User: The target is the cysteine-rich CPCC domain-containing protein from Oerskovia douganii, possibly a single domain of it: MTVGSARPENFPCPCCGYLVFESRPGSQSICPVCFWEDDEMQLRWPLLAGCSNKVSLVEAQANYQLLGASEERFLTKVRIAEKCESRSPGWRVIDLSRDIFEATLESWRPWPKDRVVLYWWTPQFWNLHPRLD

The starting design is a 68-residue minibinder: QLSEEEQVDLIVEALIRAEPNLFPDDGRYSRRETRKRLRYIRRVARVFLNHGLTAEQSFRLYNDRLTN

Predicted structure:
């Protein structure tokens, strides 16, 4: 039995929630389940369209829920998640009424050193709550 | 007044200044890979233009991503 060092972990696709990416956000890998490309710009600004993915992340999530792919044109390329492919714990689609995102591309905040704080569904989300005056 | 394509070109130049390794002089990327990179950077430049960013603002946003 092996005891010891940390094992490689997979990271979630933000469109479908499945742990399919081998690296932190920004790899430009394509999710095999929903065909979303891992673009950290579109993760940080989920209403941004036209970077690696033609549609925004919010639109891709709606497409996945309705059609089973991030865009209709990818329906022949995607697959159902395998039994060994788990969803990230607590993953859910973006809810713009509760999840806070930056309004514009010109941000006063630097990029986070660890991009996993961009995952809106996690307790580590960097925009978790607006500050009170 | 600059055309849309001229404005995109200015932003592309700014993005390449931020990430010169997209187009290295050493031939490491195939013609196909280089085309993919050009399509990507032009798409990003157009997105930045459509959101009202200048070339200088585009450089800062893109460079901050690369250095953090």
């Amino acid at each position: 039995m092996t005891v010891g060092s940390a094992r490689p972990e997979n990271f979630p696709c933000p469109c479908c929630g499945y742990l399919v990416f081998e690296s932190r956000p920004g790899s430009q890998s394509i999710c095999p389940v929903c065909f979303w490309e891992d673009d950290e710009m579109q993760l940080r600004w989920p209403l941004l369209a036209g970077c690696s993915n033609k549609v925004s992340l919010v639109e891709a999530q709606a497409n996945y829920q309705l059609l089973g792919a991030s865009e209709e044109r990818f329906l022949t390329k995607v697959r159902i998640a395998e039994k060994c492919e788990s969803r990230s714990p607590g993953w859910r689609v973006i809810d713009l009424s509760r999840d806070i995102f930056e309004a514009t591309l010109e941000s006063w905040r630097p990029w986070p050193k660890d991009r996993v704080v961009l995952y809106w569904w996690t307790p580590q989300f960097w925009n978790l709550h607006p500050r009170l005056d | 007044q600059l055309s849309e394509e001229e404005q995109v070109d200015l932003i592309v130049e700014a993005l390449i200044r931020a990430e010169p390794n997209l187009f290295p002089d050493d031939g490491r990327y195939s013609r196909r890979e280089t085309r993919k990179r050009l399509r990507y950077i032009r798409r990003v430049a157009r997105v930045f233009l459509n959101h009202g960013l200048t070339a200088e603002q585009s450089f800062r946003l893109y460079n901050d991503r690369l250095t953090n």

Where do they meet?

Advisor: Mostly on target loops. The binder's second helix lies against target M41, L48, G50, C51 and L105, while its third helix and tail reach E40, W45, E106, P110, W111, K113 and R115. All structures here are computed, and every verdict on binding is a prediction from a modeled interface score, not a measurement. Each variant is compared with the parent, the best design so far.

User: What does F48N do?

Advisor: It is predicted to impair binding severely. Binder F48 rests against target M41 and L105, whereas the asparagine variant has no reliable placement at all. A small polar amide probably cannot replace a ring between these greasy side chains.

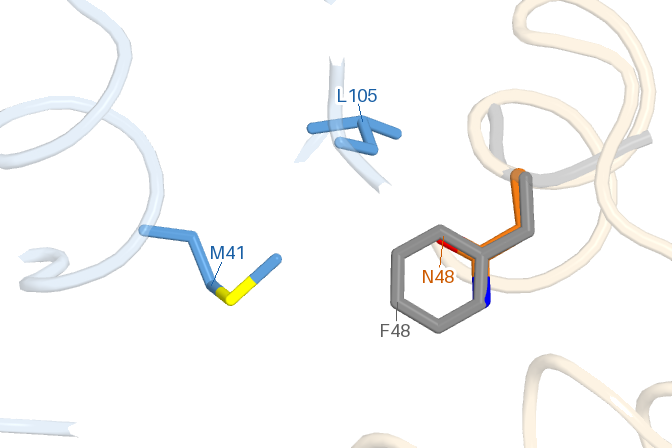
F48N laid onto the parent's pose near M41 and L105, with the old side chain gray, the new one orange and target residues blue. Only one of the repeated predictions is pictured each time, with dashes for its possible hydrogen bonds; the discussion ignores those that don't recur across predictions.

User: And Q57K?

Advisor: It is about level by the score, so the parent stays. The glutamine's hydrogen bond to target E106 becomes a salt bridge from lysine. Trading one polar pairing for another seems to gain little, perhaps because water competes for both.

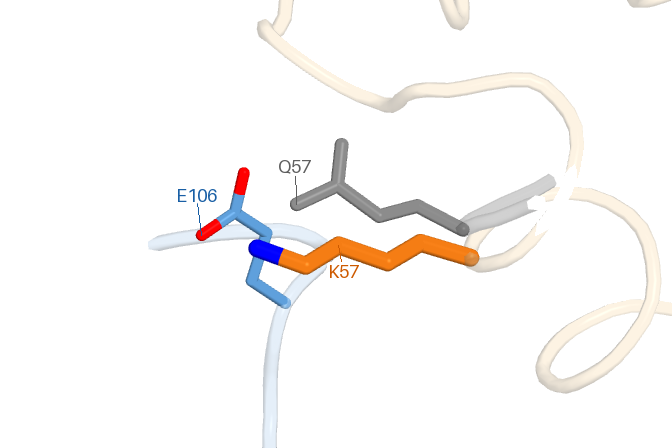
Q57K beside target E106.

User: What about Y40L?

Advisor: This variant underperforms badly in silico. Binder Y40, in the second helix, only brushes target Q28, D39 and S52, and leucine just grazes C51. Such faint contacts don't explain the drop, though a purely aliphatic side chain may suit this polar patch poorly.

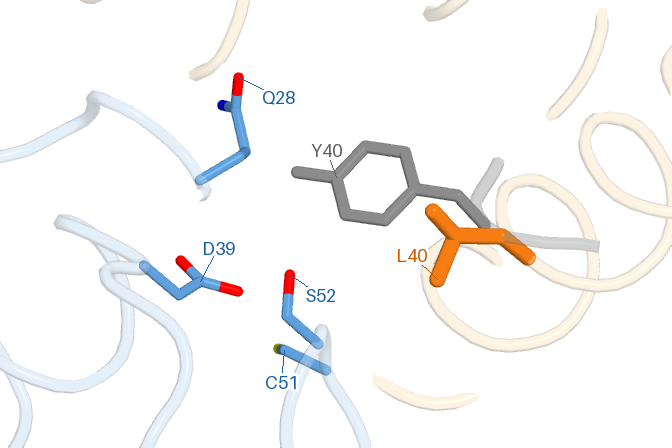
Y40L with target Q28, D39, C51 and S52.

User: How does R65M fare?

Advisor: It is predicted to improve binding and becomes the parent. In the third helix, methionine gives up arginine's salt bridge to target E40 but keeps the packing against E40, M41 and W111 and the backbone hydrogen bond to R115. Binder V44 also gains contact with target M41. Nonpolar packing apparently matters more here than charge.

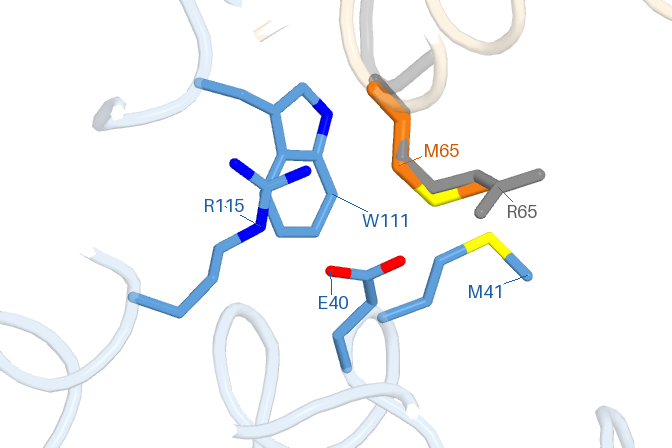
R65M among target E40, M41, W111 and R115.

User: What happens with R60D?

Advisor: The variant is superior by the score, so D60 is carried forward with M65. Neither residue at this third-helix position holds a lasting contact with the target. Elsewhere, binder H51 gains target T104 and binder L61 gains L105, while V47 and L53 lose contacts. The benefit looks indirect, and these shifts don't establish its cause.

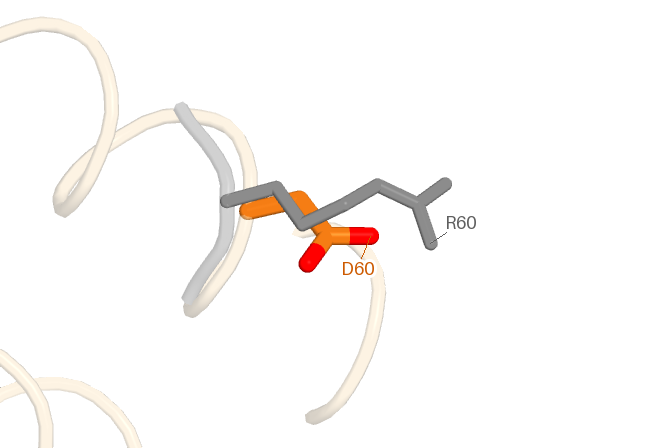
R60D, with no target residue close enough to draw.

User: Suppose S3T, F48N and L61F come together?

Advisor: They are predicted to diminish binding sharply, and no dependable pose emerges. In the parent, binder S3 has no regular target partner, F48 meets target M41 and L105, and L61 meets W45 and L105. F48N was enough to lose the pose earlier, so the other mutations can't be judged.

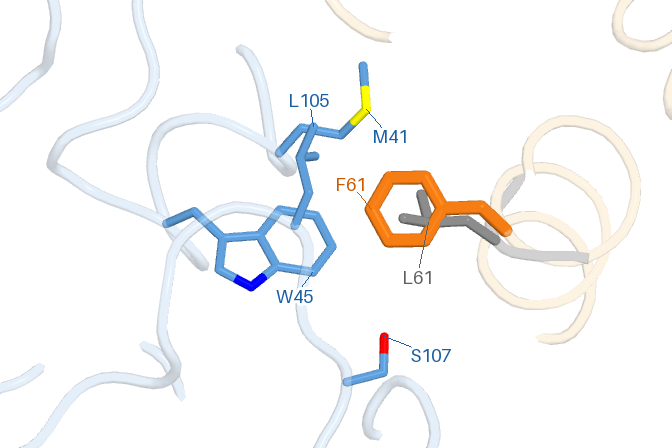
L61F laid onto the parent's pose near target M41, W45, L105 and S107.

User: And F48N alone, on this parent?

Advisor: It is again far inferior by the score. The ring that touched target M41 and L105 is gone and the binder cannot be placed with confidence, so M65 and D60 do not compensate.

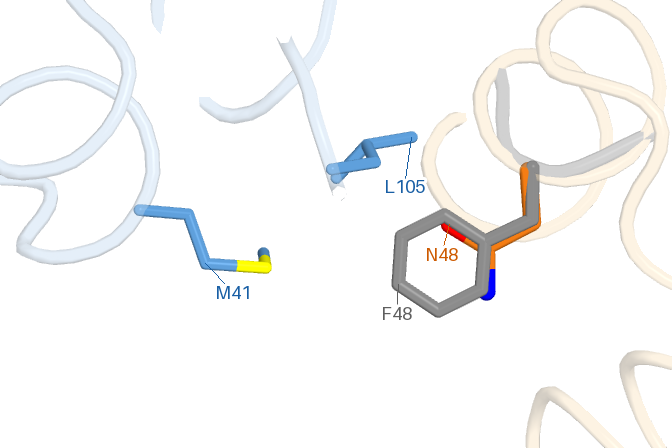
F48N laid onto the parent's pose beside target M41 and L105.

User: What does L61V give?

Advisor: It is predicted to impair binding greatly. From the third helix, leucine reaches target W45 and L105, while the shorter valine only skims those and W111. Reach probably matters as well as hydrophobicity, and valine's β-branching also suits a helix less well.

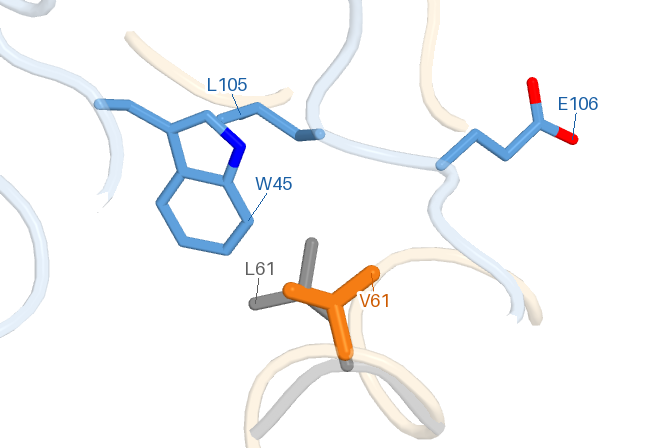
L61V with target W45, L105 and E106.

User: How about F48N, L53M and L61F?

Advisor: The combination underperforms heavily in silico, with no trustworthy pose. All three binder positions border target L105 in the parent, loop residue L53 only faintly. F48N could account for the whole loss, leaving the other two mutations unresolved.

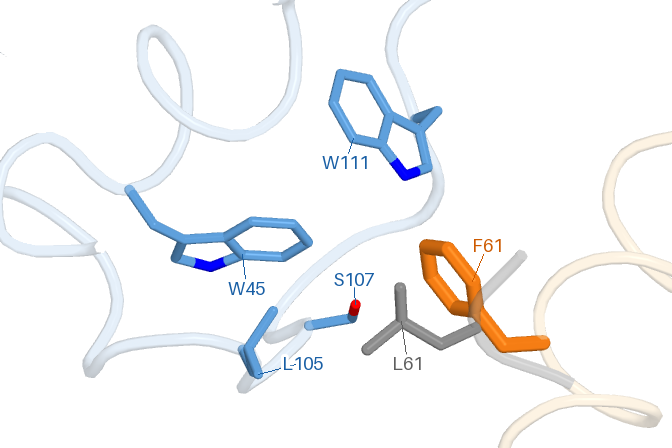
L61F laid onto the parent's pose near target W45, L105, S107 and W111.

User: And L61I with D64Q and N68F?

Advisor: Together they are predicted to diminish binding. Binder I61 keeps target L105 but loses W45. Q64 still touches W111, but lacks aspartate's contact with P110 and its hydrogen bond to the W111 backbone. At the tail, F68 loses W111 and the backbone hydrogen bond to R115. Each position gives something up, so none can be singled out.

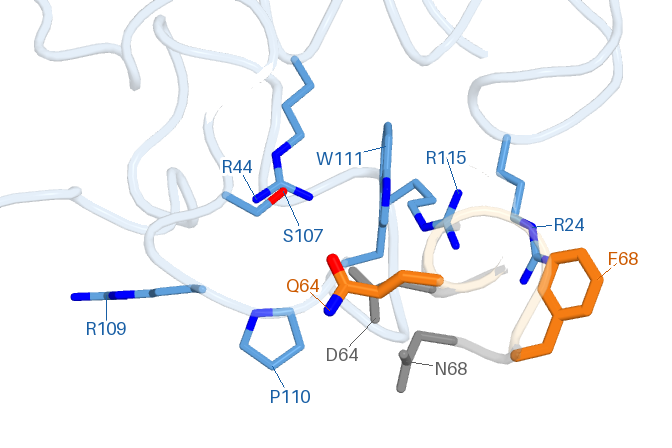
D64Q and N68F with target residues including P110, W111 and R115.

User: What comes of V44T?

Advisor: Predicted binding is essentially unchanged, and valine stays. In the second helix it leans against target M41, whereas threonine sits only lightly near M41 and C51. Binder Y40 picks up target C51 and S52, which may offset that loosening.

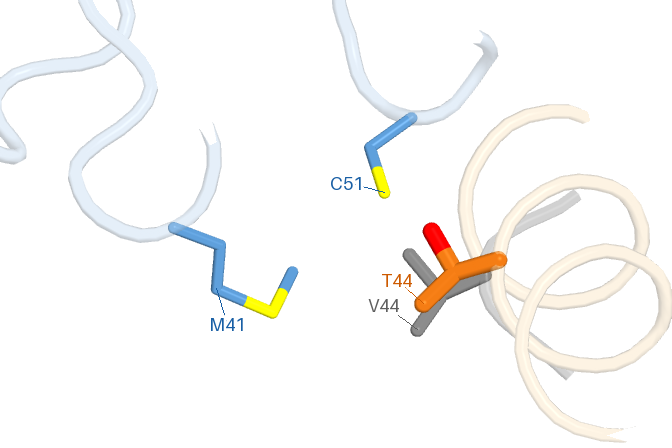
V44T beside target M41 and C51.

User: What about R43E, F48V and L61M?

Advisor: That variant is much inferior by the score and yields no credible pose. It replaces the binder arginine that hydrogen-bonds to the target's C51 backbone, along with the side chains facing M41, W45 and L105. Glutamate cannot donate that bond and valine is far smaller than phenylalanine, but their effects aren't separated.

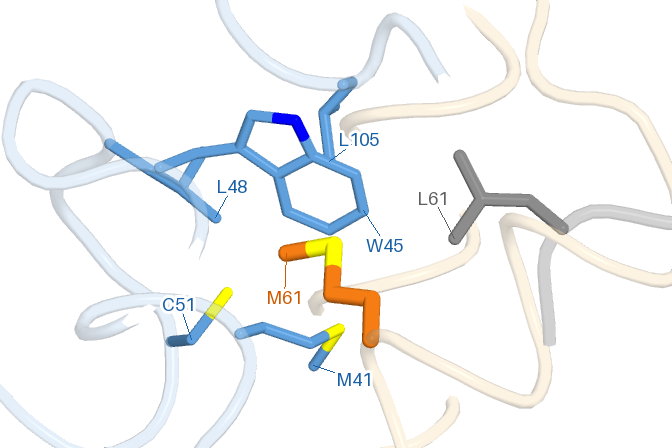
L61M laid onto the parent's pose among target M41, W45, L48, C51 and L105.

User: How does V47I do?

Advisor: It is predicted to impair binding strongly. Binder V47 sits against target G50 and C51, and isoleucine keeps both while adding L48. However, binder V44 loses target M41 and binder H51 loses T104. The extra carbon may nudge the second helix out of a close fit.

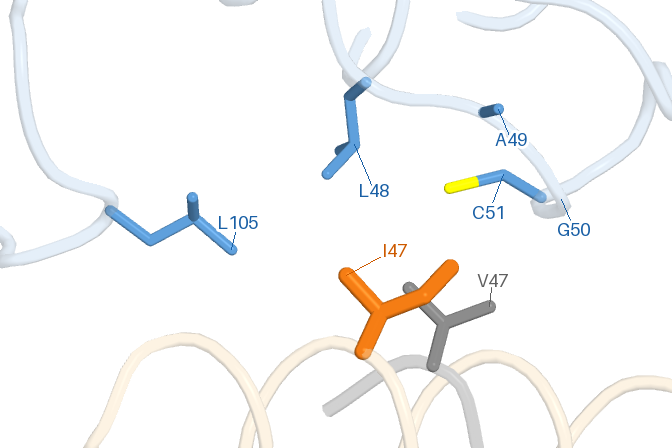
V47I with target L48, A49, G50, C51 and L105.

User: And Y40Q, F48Y and D64Y together?

Advisor: They underperform by a wide margin in silico, and the pose moves. Binder Q40 lacks the hydrogen bond that Y40 makes to target Q28 in this parent, and Y48 no longer holds M41 or L105. Y64 trades the bond to the W111 backbone for one to R115. Binder R43 leaves the C51 backbone for salt bridges with target D39 and E40, which evidently don't make up for the losses. No single mutation can be blamed.

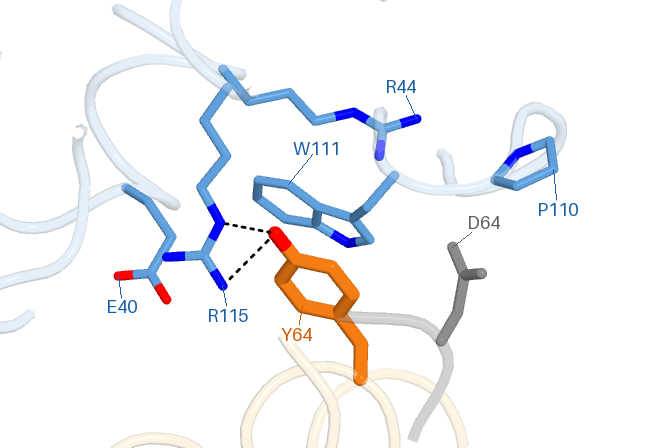
D64Y with target E40, R44, P110, W111 and R115.

User: What does Y40H do?

Advisor: It performs about equally in silico, and tyrosine is retained. Histidine drops the hydrogen bond to target Q28 and settles against S52. Set beside the leucine result, this suggests that a flat ring with polar atoms matters more than that particular bond.

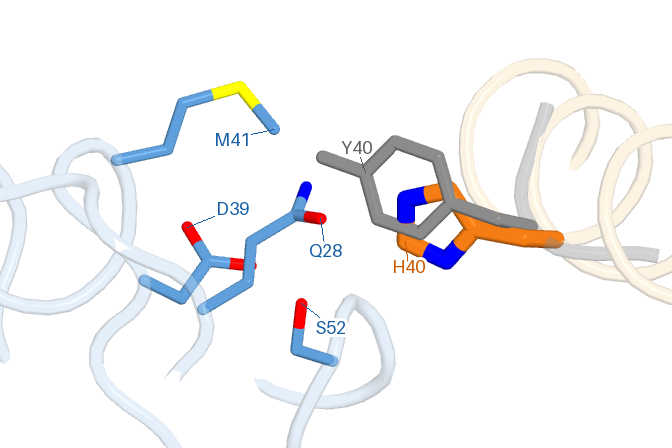
Y40H with target Q28, D39, M41 and S52.

User: And N68A?

Advisor: The score hardly moves, so the parent stands. Alanine at the binder's last position still touches target W111, though the backbone hydrogen bond to R115 disappears. Neither that bond nor the asparagine side chain seems essential.

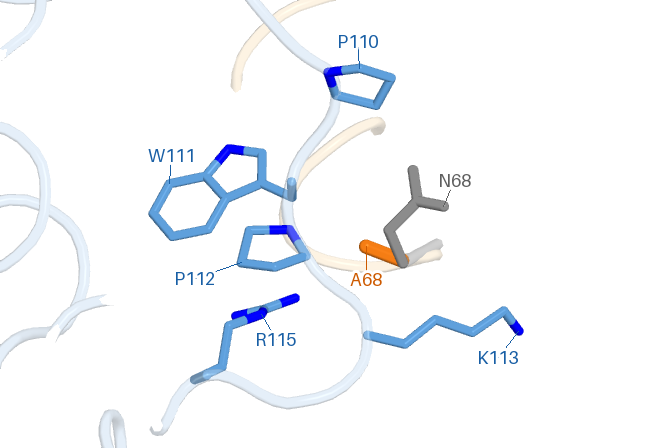
N68A near target P110, W111, P112, K113 and R115.

User: What about G27S, L53M and Y62L?

Advisor: This set is predicted to boost binding, and all three mutations enter the parent. Binder M53 rests against target L105, which leucine only grazed. L62 lightly touches target M41, where tyrosine had no stable contact, and loop position 27 stays out of the interface. Binder Y40 also gains a hydrogen bond to target D39. Fuller nonpolar packing is a plausible reason, but no mutation is isolated.

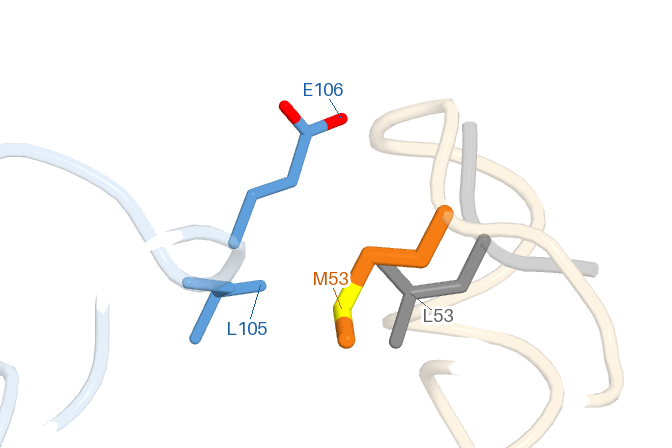
L53M beside target L105 and E106.

User: How does D64W turn out?

Advisor: It is predicted to diminish binding markedly. Aspartate nestles against target W108, P110 and W111 and hydrogen-bonds to the W111 backbone. Tryptophan touches R109, P110 and W111 but loses that bond, and binder V44, V47 and L61 each shed contact. This loop seems to favor a compact hydrogen-bond acceptor over bulk.

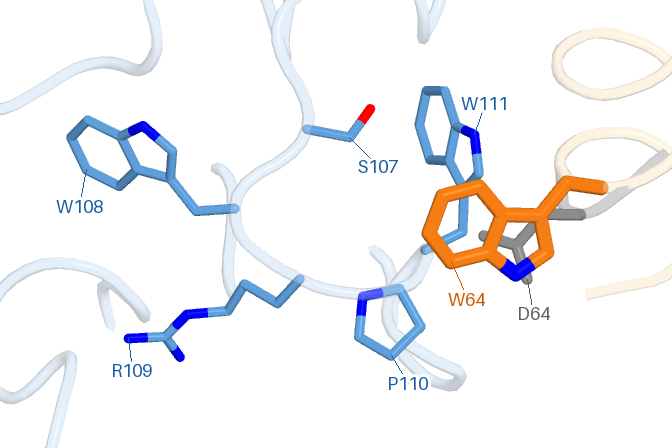
D64W along target S107, W108, R109, P110 and W111.

User: And R43Y?

Advisor: It is far inferior by the score. Like arginine, tyrosine touches target C51 and hydrogen-bonds to its backbone, and it adds a bond to the G50 backbone. Yet binder V44 loses target C51, V47 loses L48, and L61 loses W108. The rigid ring may disturb neighboring packing, or the positive charge may be missed near target D39 and E40.

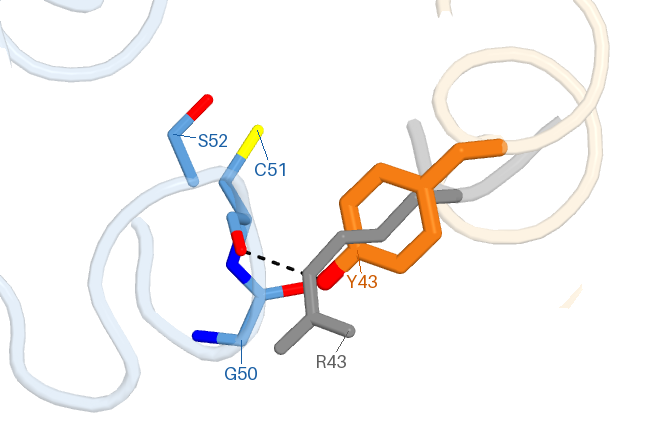
R43Y with target G50, C51 and S52.

User: Which design is best overall?

Advisor: The one carrying G27S, L53M, R60D, Y62L and R65M. It far outperforms the start in silico, and its predicted interface is confident. Its sequence is: QLSEEEQVDLIVEALIRAEPNLFPDDSRYSRRETRKRLRYIRRVARVFLNHGMTAEQSFDLLNDMLTN

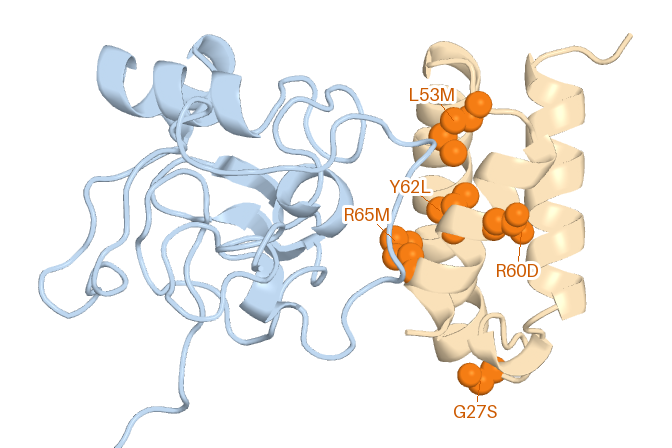
The final complex, with the target pale blue, the binder pale orange and side chains that differ from the start as orange spheres.

User: What does this target want from a binder?

Advisor: The predictions favor a closely fitted nonpolar core: binder F48 against target M41 and L105, leucine at 61 reaching M41, W45, W108 and W111, and methionine at 65 over M41 and W111. Binder V47 suits the tight approach to target L48, G50 and C51, while binder H51 and M53 cover L105.

Around that core, they favor arginine at 43 bonding to the target's C51 backbone, aspartate at 64 bonding to the W111 backbone, and a polar ring, tyrosine or histidine, at 40. Aspartate is preferred to arginine at 60 for unclear reasons, and positions 44, 57 and 68 tolerate the modest changes tried.

They argue against a small polar residue at 48, shortening 61, enlarging 47, leucine at 40 and bulky rings at 43 or 64. An added hydrogen bond or salt bridge offers little predicted benefit when the surrounding packing suffers.